Side-chain chemistry of a minibinder against a bacterial PTS EIIA type-4 protein

A surface that sets exposed hydrophobic side chains beside acidic ones asks a binder both to shelter the first from water and to accommodate the charge of the second. Such is the site considered here, on a bacterial PTS EIIA type-4 domain-containing protein. Every structure and outcome below comes from computational prediction, not from laboratory measurement.

The target sequence, possibly a single domain of the protein, is: MRYLILVSHGTFAPGLHNAVGMMAGADRQDIRSTSLLDGMAVDTYRKAFTDLVADVTAEDEILLFADIIGGSPLTTALDVLTEKGLLPHTKAIGGMNLPLVLTAAFADADTPLEQVAAEIMEDGRTQLRPFDLETSEEDDI

The starting design, a 66-residue minibinder, is: QNFLEFPLEIIFRQMRRLVRRFLKEYANASGEEKAAALAELRRRMRRYYRKAEDVVERWEERRRRQ

This is the structural model for those sequences.
Amino acid sequence: MRYLILVSHGTFAPGLHNAVGMMAGADRQDIRSTSLLDGMAVDTYRKAFTDLVADVTAEDEILLFADIIGGSPLTTALDVLTEKGLLPHTKAIGGMNLPLVLTAAFADADTPLEQVAAEIMEDGRTQLRPFDLETSEEDDI
Amino acid sequence: QNFLEFPLEIIFRQMRRLVRRFLKEYANASGEEKAAALAELRRRMRRYYRKAEDVVERWEERRRRQ
Repeated sequence: MRYLILVSHGTFAPGLHNAVGMMAGADRQDIRSTSLLDGMAVDTYRKAFTDLVADVTAEDEILLFADIIGGSPLTTALDVLTEKGLLPHTKAIGGMNLPLVLTAAFADADTPLEQVAAEIMEDGRTQLRPFDLETSEEDDI
Repeated sequence: QNFLEFPLEIIFRQMRRLVRRFLKEYANASGEEKAAALAELRRRMRRYYRKAEDVVERWEERRRRQ
């Protein structure tokens, strides 16, 4: 199975998870989230993440989404996955947004993980742009 | 940008990518490989159709609750 796992500082990952569920289905067992809340010890977060992936095996794949590269939510998650031998089956992406995660949520199960990662980056970046109310011939698509 | 159009656009874009990759694979394939590629395309297209139906169903269900 392929898991979509969202992690963040604060309530961003749970909030994004909720928004994804509004469009892709609220009760998907393959989409999961946890977060390092303000005031939470990193060891508490580590245990929560370990529990979150307790049923994931080397036969599974992981798309790990984080708010920022280099933050404790991501690096702690990667440490846990490394200890479980799951890192070779994991693609990690920082700077997550709703289009990025939604594209992953609709990806076909048989699309190779590397190809999914490339496609979701393209879609995620497409929506990260100024809103343009002006109409021009070059902007007509 | 509503809960119907945006997710469907994502699905359609992924289907277009699937077809483009299939055409490249098919052009370079042997006879047996061609049959396997076509079978894979059909199977994956059916899954995308189901995902699109699910989007419509969720949109309709949400509308009834409003």

The binder meets the target with two helices. The target offers a hydrophobic patch made of Met22, Met23, Pro99, Leu102 and Phe106, an acidic loop bearing Asp108 and Asp110, and an acidic helix bearing Glu119, Glu122 and Asp123. Each round alters the running best, initially the starting design, and is compared with it. Substituted residues always belong to the binder, and the partners they contact to the target.

Were the binder to take on glutamate in place of Arg17, lysine in place of Arg47 and leucine in place of Tyr48, the predicted result would be a large loss of binding. The variant cannot be placed reliably. Arg17 normally forms salt bridges with the target's Glu122 and Asp123, which a glutamate would plausibly repel. However, Arg47 and Tyr48 both engage the acidic loop, so no single substitution can be blamed.

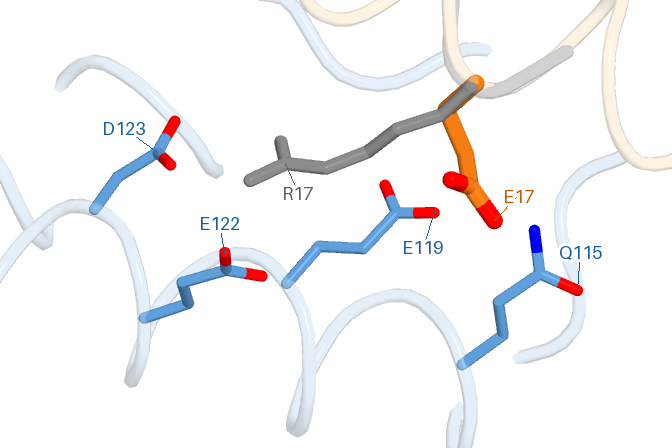
Glutamate (orange) in place of Arg17 (gray), laid onto the earlier pose, with target Gln115, Glu119, Glu122 and Asp123 (blue). The close-ups each come from a single predicted structure, whose polar contacts are dashed; only those that persist from model to model count as bonds in the text.

Following substitution of lysine for both Arg21 and Arg43, the target is predicted to be bound about as well as by the running best. Lys21 gives up the salt bridge to Glu119 and only grazes Gln115, while Lys43 brushes Asp110. The binder's Lys51 gains a hydrogen bond to the backbone of Ala107, possibly offsetting the loss. Neither lysine is kept.

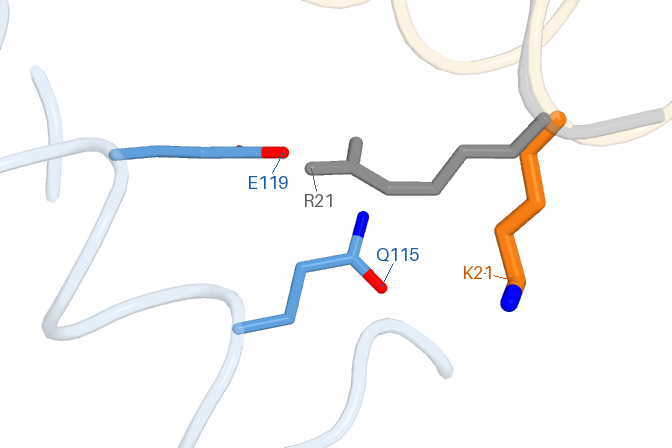
Lysine in place of Arg21, with target Gln115 and Glu119.

Predicted binding with leucine in place of Arg47 is far weaker, and no dependable complex emerges. The arginine, on the second helix, pairs with both Asp108 and Asp110 of the target. Leucine offers these carboxylates neither charge nor hydrogen bonds, and since it is the only change, Arg47 appears to be an anchor.

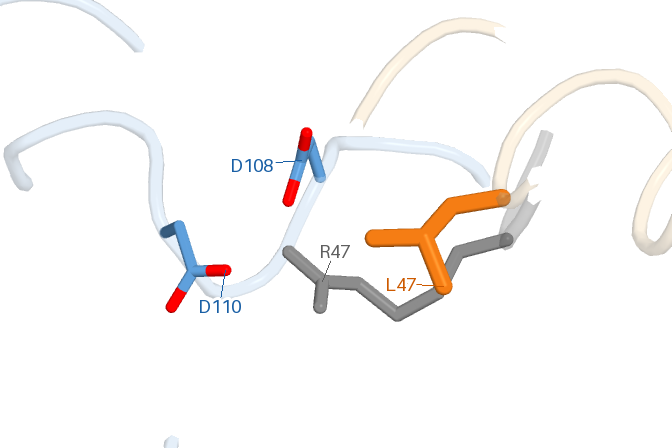
Leucine in place of Arg47, with target Asp108 and Asp110.

Were the binder to carry valine in place of Gln14, the expected result would be a loss of binding, with its position on the target left uncertain. The glutamine, on the first helix, lies against Phe106 and hydrogen-bonds to the backbone of Thr103 and Ala107. Valine cannot make those bonds and may be too short to compensate through nonpolar contact.

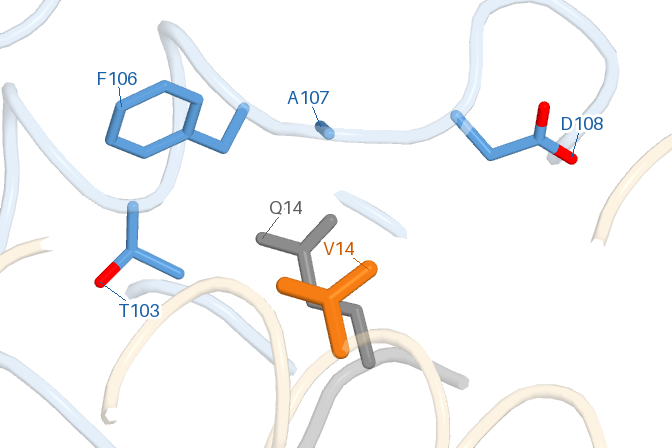
Valine in place of Gln14, with target Thr103, Phe106, Ala107 and Asp108.

With tyrosine in place of Phe6 and lysine in place of Ala52, the target is predicted to be bound better than by the running best. Tyr6 retains the contacts with Pro99, Leu102 and Gln127, and position 52 has no lasting partner before or after. The binder's Tyr48 gains a hydrogen bond to the backbone of Asp108, but the round cannot say which substitution is responsible. Both are carried forward.

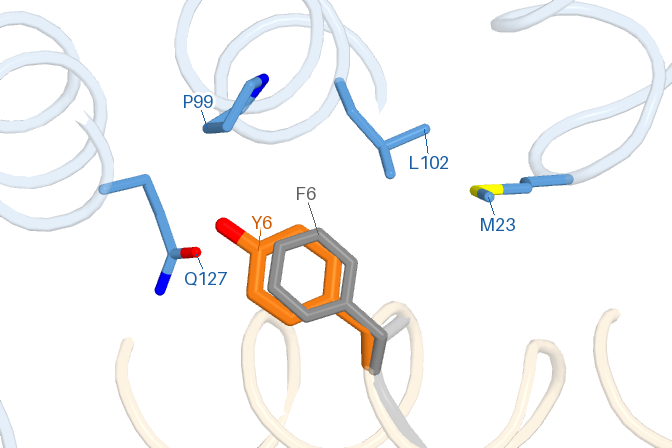
Tyrosine in place of Phe6, with target Met23, Pro99, Leu102 and Gln127.

Modelled binding with serine in place of Arg44 is about the same. The arginine lies along the acidic loop, forming a salt bridge with Asp108 and a hydrogen bond with Thr111. Serine substitutes a hydrogen bond to Asp108, which may suffice even though the binder's Gln14 loses its bond to Thr103. Arginine stays.

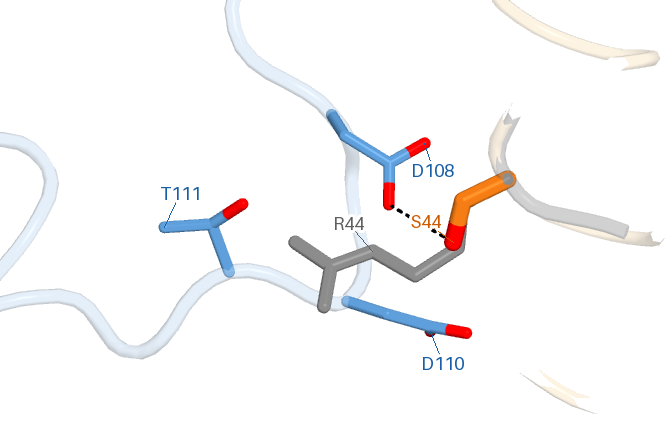
Serine in place of Arg44, with target Asp108, Asp110 and Thr111.

Were the binder to take on tyrosine in place of Phe3 and leucine in place of Lys51, the predicted result would be a loss of binding. Tyr3 keeps contact with Met22 but not Met23, Leu51 rests on Phe106 as the lysine does, and the binder's Gln14 again loses its bond to Thr103. Poorer coverage of the methionines or the removal of a positive charge could each contribute.

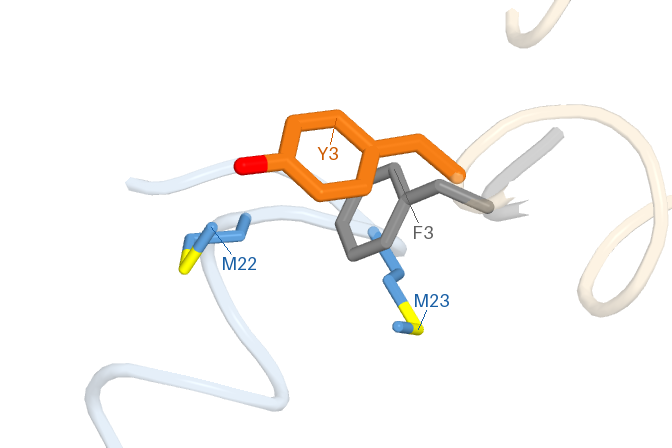
Tyrosine in place of Phe3, with target Met22 and Met23.

Once leucine stands in place of Gln14, the target is expected to be bound better than by the running best. The glutamine's hydrogen bonds give way to nonpolar contact with Thr103 and Phe106, and the binder's Arg62 regains a bond to the backbone of Met22. Leucine reaches further than valine and suits a helix better, which may explain their opposite outcomes. It joins the running best.

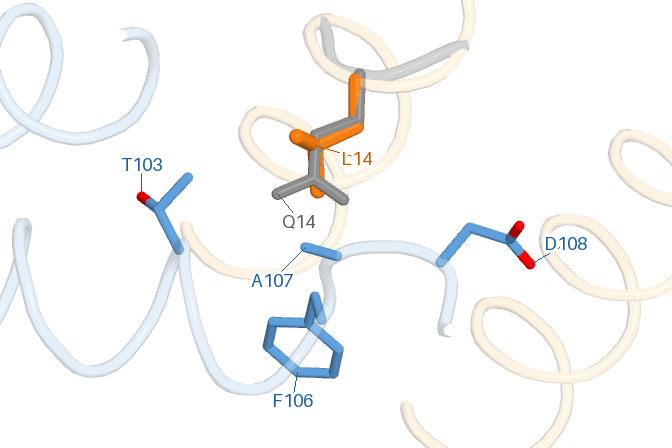
Leucine in place of Gln14, with target Thr103, Phe106, Ala107 and Asp108.

Predicted binding with glutamine in place of Arg21 and glycine in place of Ser30 is essentially unchanged. Gln21 preserves a hydrogen bond to Gln115 but forfeits the salt bridge to Glu119, while position 30 lies in a binder loop without steady target contact. As with lysine at position 21, that bridge seems dispensable. The variant is not adopted.

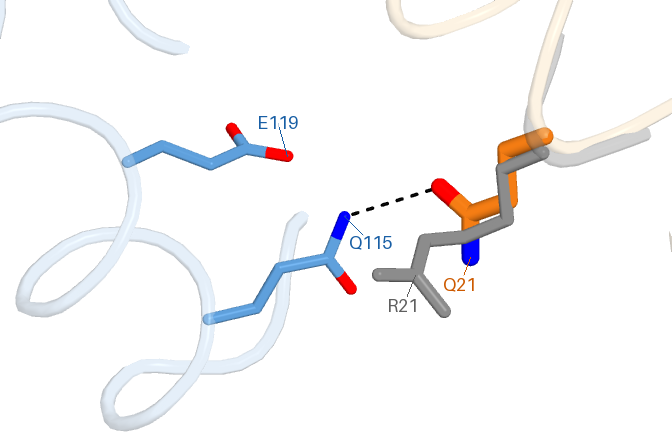
Glutamine in place of Arg21, with target Gln115 and Glu119.

Were the binder to have methionine in place of Phe3, asparagine in place of Arg47 and arginine in place of Lys51, the computed result would be a loss of binding. Met3 still covers both target methionines, and Arg51 stays on Phe106 without the lysine's backbone hydrogen bond. Asn47 scarcely reaches Asp108, although the binder's Arg43 now pairs with Asp110. Given the leucine result at position 47, the missing arginine is a likely contributor.

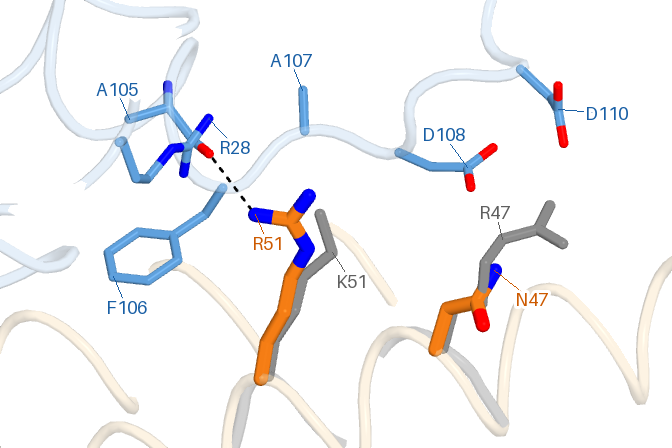
Arginine in place of Lys51 and asparagine in place of Arg47, with target Arg28, Phe106, Asp108 and Asp110.

With asparagine in place of Arg44, the target is predicted to be bound worse than by the running best. Asparagine makes only glancing contact with Asp108 and Asp110, and the binder's Arg21 loses its hydrogen bond to Gln115. Unlike serine, it forms no bond to Asp108, which suggests that a polar link matters more here than charge itself.

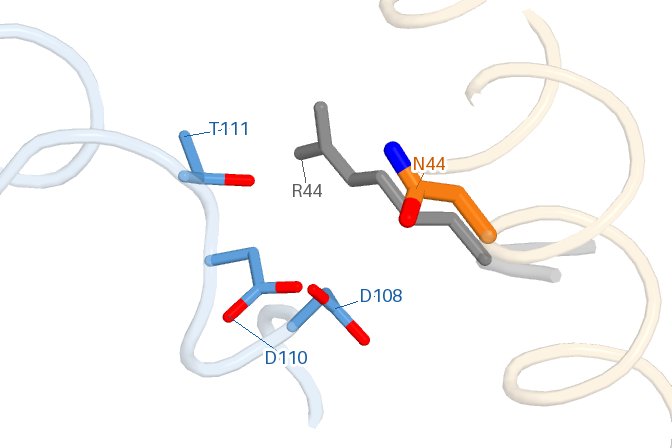
Asparagine in place of Arg44, with target Asp108, Asp110 and Thr111.

Expected binding with leucine in place of Ala37 is about the same. Neither side chain at this position on the second helix holds any contact with the target, so the added hydrophobic surface presumably has nothing to bury against. Alanine is retained.

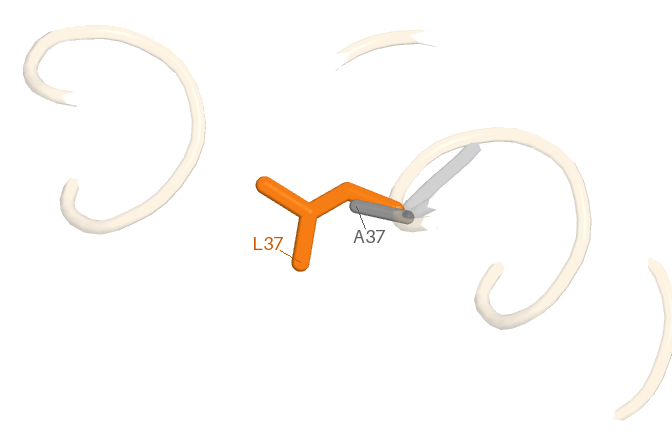
Leucine in place of Ala37, with no target residue close enough to draw.

Were the binder to take on methionine in place of Gln1 and glycine in place of Lys24, the predicted result would be little or no change in binding. Neither the amino terminus nor this position on the first helix engages the target, before or after, and the running best stands.

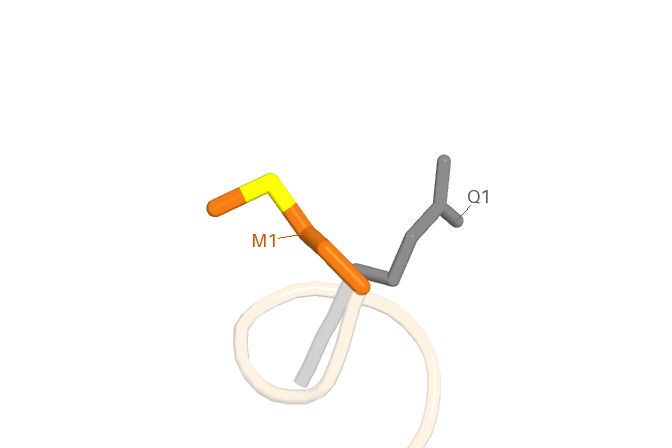
Methionine in place of Gln1, with no target residue close enough to draw.

With tryptophan in place of Phe3, threonine in place of Ile10 and tryptophan in place of Arg62, the target is predicted to be bound better than by the running best. Trp3 covers Met22 and Met23, and Trp62 lies against Met22 without the arginine's backbone hydrogen bond. Thr10 keeps Thr103 and Phe106 but releases Leu102, while the binder's Arg13 settles against Asp123. Broad aromatic rings plausibly suit the flexible methionines, though credit cannot be divided. All three substitutions are carried forward.

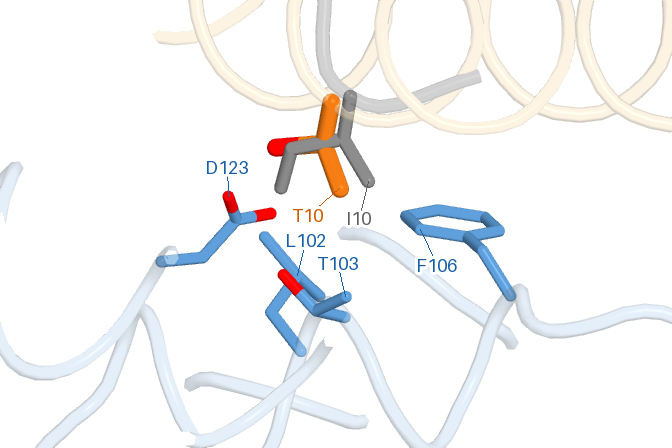
Threonine in place of Ile10, with target Leu102, Thr103, Phe106 and Asp123.

Modelled binding with methionine in place of Ile11, phenylalanine in place of Leu14 and tryptophan in place of Arg17 is far weaker, and the binder finds no reliable orientation. Ile11 and Leu14 normally sit against Phe106, where reshaped or bulkier side chains may fit poorly. Tryptophan also removes the charge facing Glu122 and Asp123, and these effects cannot be separated.

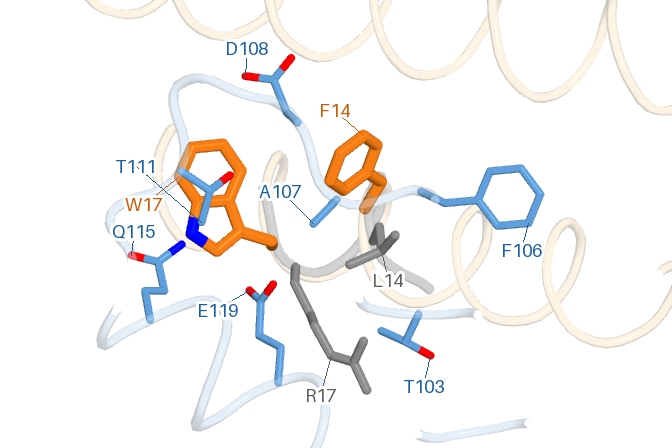
Tryptophan in place of Arg17 and phenylalanine in place of Leu14, laid onto the earlier pose, with target Thr103, Phe106, Gln115 and Glu119.

Were the binder to carry aspartate in place of Ile11 and lysine in place of Leu14, the expected result would be a large loss of binding. Again no trustworthy complex is obtained. Both substitutions put charge where hydrocarbon meets the target's Phe106, and stripping water from charged groups beside that ring is probably costly.

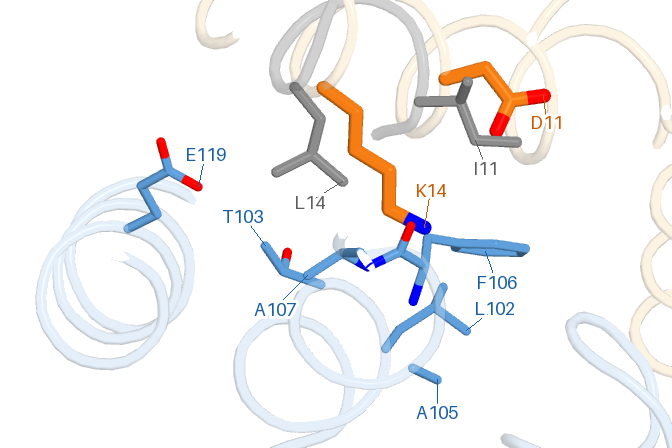
Lysine in place of Leu14 and aspartate in place of Ile11, laid onto the earlier pose, with target Leu102, Thr103, Phe106 and Ala107.

With glutamine in place of both Leu14 and Arg21, and alanine in place of Arg44, the target is predicted to be bound far worse than by the running best. Gln14 merely skims Thr103, Phe106, Ala107 and Glu119, without recovering its original hydrogen bonds. Gln21 has no steady partner, and Ala44 hardly meets Asp108. Although glutamine at position 21 was tolerated earlier, loosening the hydrophobic patch and both acidic regions together may be too much.

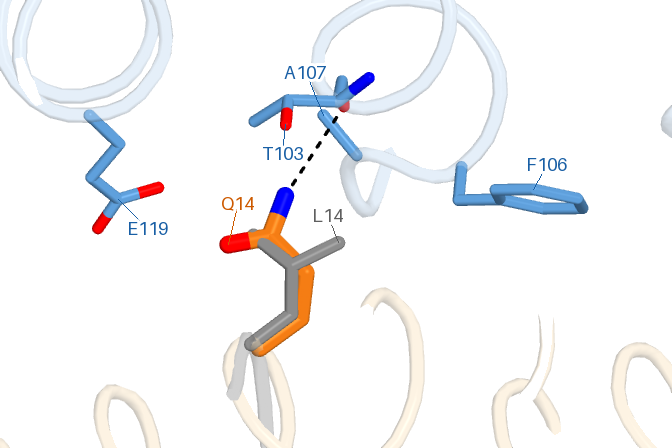
Glutamine in place of Leu14, with target Thr103, Phe106, Ala107 and Glu119.

Predicted binding with phenylalanine in place of Tyr6 is weaker. This reversion leaves Lys52 intact and so isolates a preference for tyrosine, suggesting that it contributed to the earlier gain. Both rings touch Pro99, Leu102 and Gln127, so the contacts do not explain the benefit of the hydroxyl.

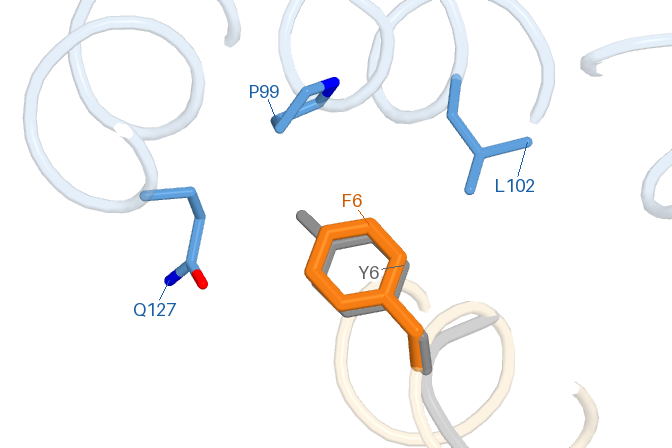
Phenylalanine in place of Tyr6, with target Pro99, Leu102 and Gln127.

Were the binder to take on glutamine in place of Trp3, alanine in place of Arg47 and arginine in place of Lys51, the predicted result would be a large loss of binding. Gln3 only brushes Met22, and Ala47 abandons both aspartates. Arg51 trades backbone hydrogen bonds with Phe106 and Ala107 for one with Ala105, and approaches the like charge of the target's Arg28. The binder's Arg58 also loses Met23, so the damage appears to span the interface.

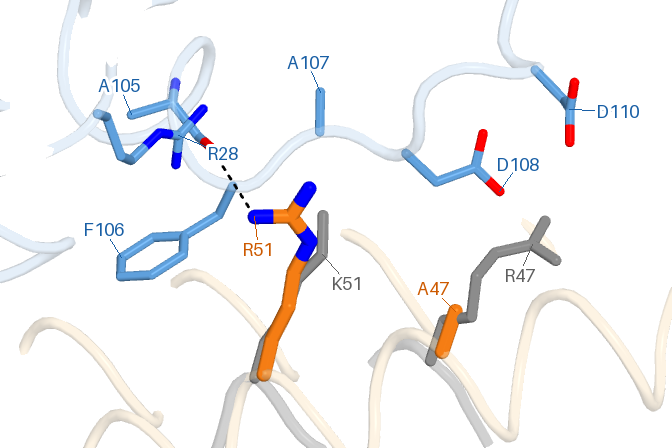
Arginine in place of Lys51 and alanine in place of Arg47, with target Arg28, Ala105, Phe106, Asp108 and Asp110.

The best design overall therefore differs from the start by Trp3, Tyr6, Thr10, Leu14, Lys52 and Trp62. Its interface is modelled with confidence, and it is predicted to bind far better than the starting design.

Its sequence is: QNWLEYPLETIFRLMRRLVRRFLKEYANASGEEKAAALAELRRRMRRYYRKKEDVVERWEEWRRRQ

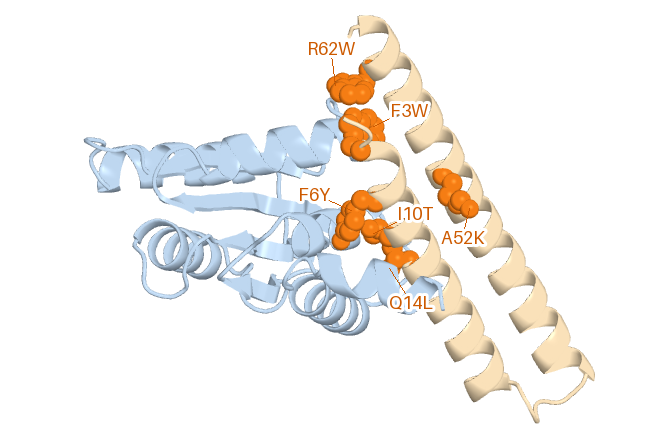
The final complex, with the target pale blue, the binder pale orange and the side chains that differ from the start as orange spheres.

Taken together, the predictions favor a binder that covers the hydrophobic patch and meets the acidic flanks with positive charge. The target's Phe106 is surrounded by the binder's Pro7, Thr10, Ile11, Leu14, Lys51 and Val55, with leucine preferred to glutamine or valine at position 14. Tyrosine is preferred to phenylalanine at position 6, over the target's Pro99, Leu102 and Gln127. Tryptophans at positions 3 and 62 appear to suit the target's Met22 and Met23, although they are favored only in combination with Thr10.

Among the binder's charged residues, Arg47 has the clearest support, facing the target's Asp108 and Asp110. Position 44 seems to need a side chain that bonds to Asp108, as arginine and serine do. Arg13 and Arg17 complement the acidic helix, though neither is tested alone, while position 21 is more forgiving and changes away from the interface bring no clear gain. The predictions argue against removing Arg47 and, less directly, against placing charge or extra bulk at positions 11 and 14, replacing Lys51, or turning an acidic side chain toward the target's carboxylates.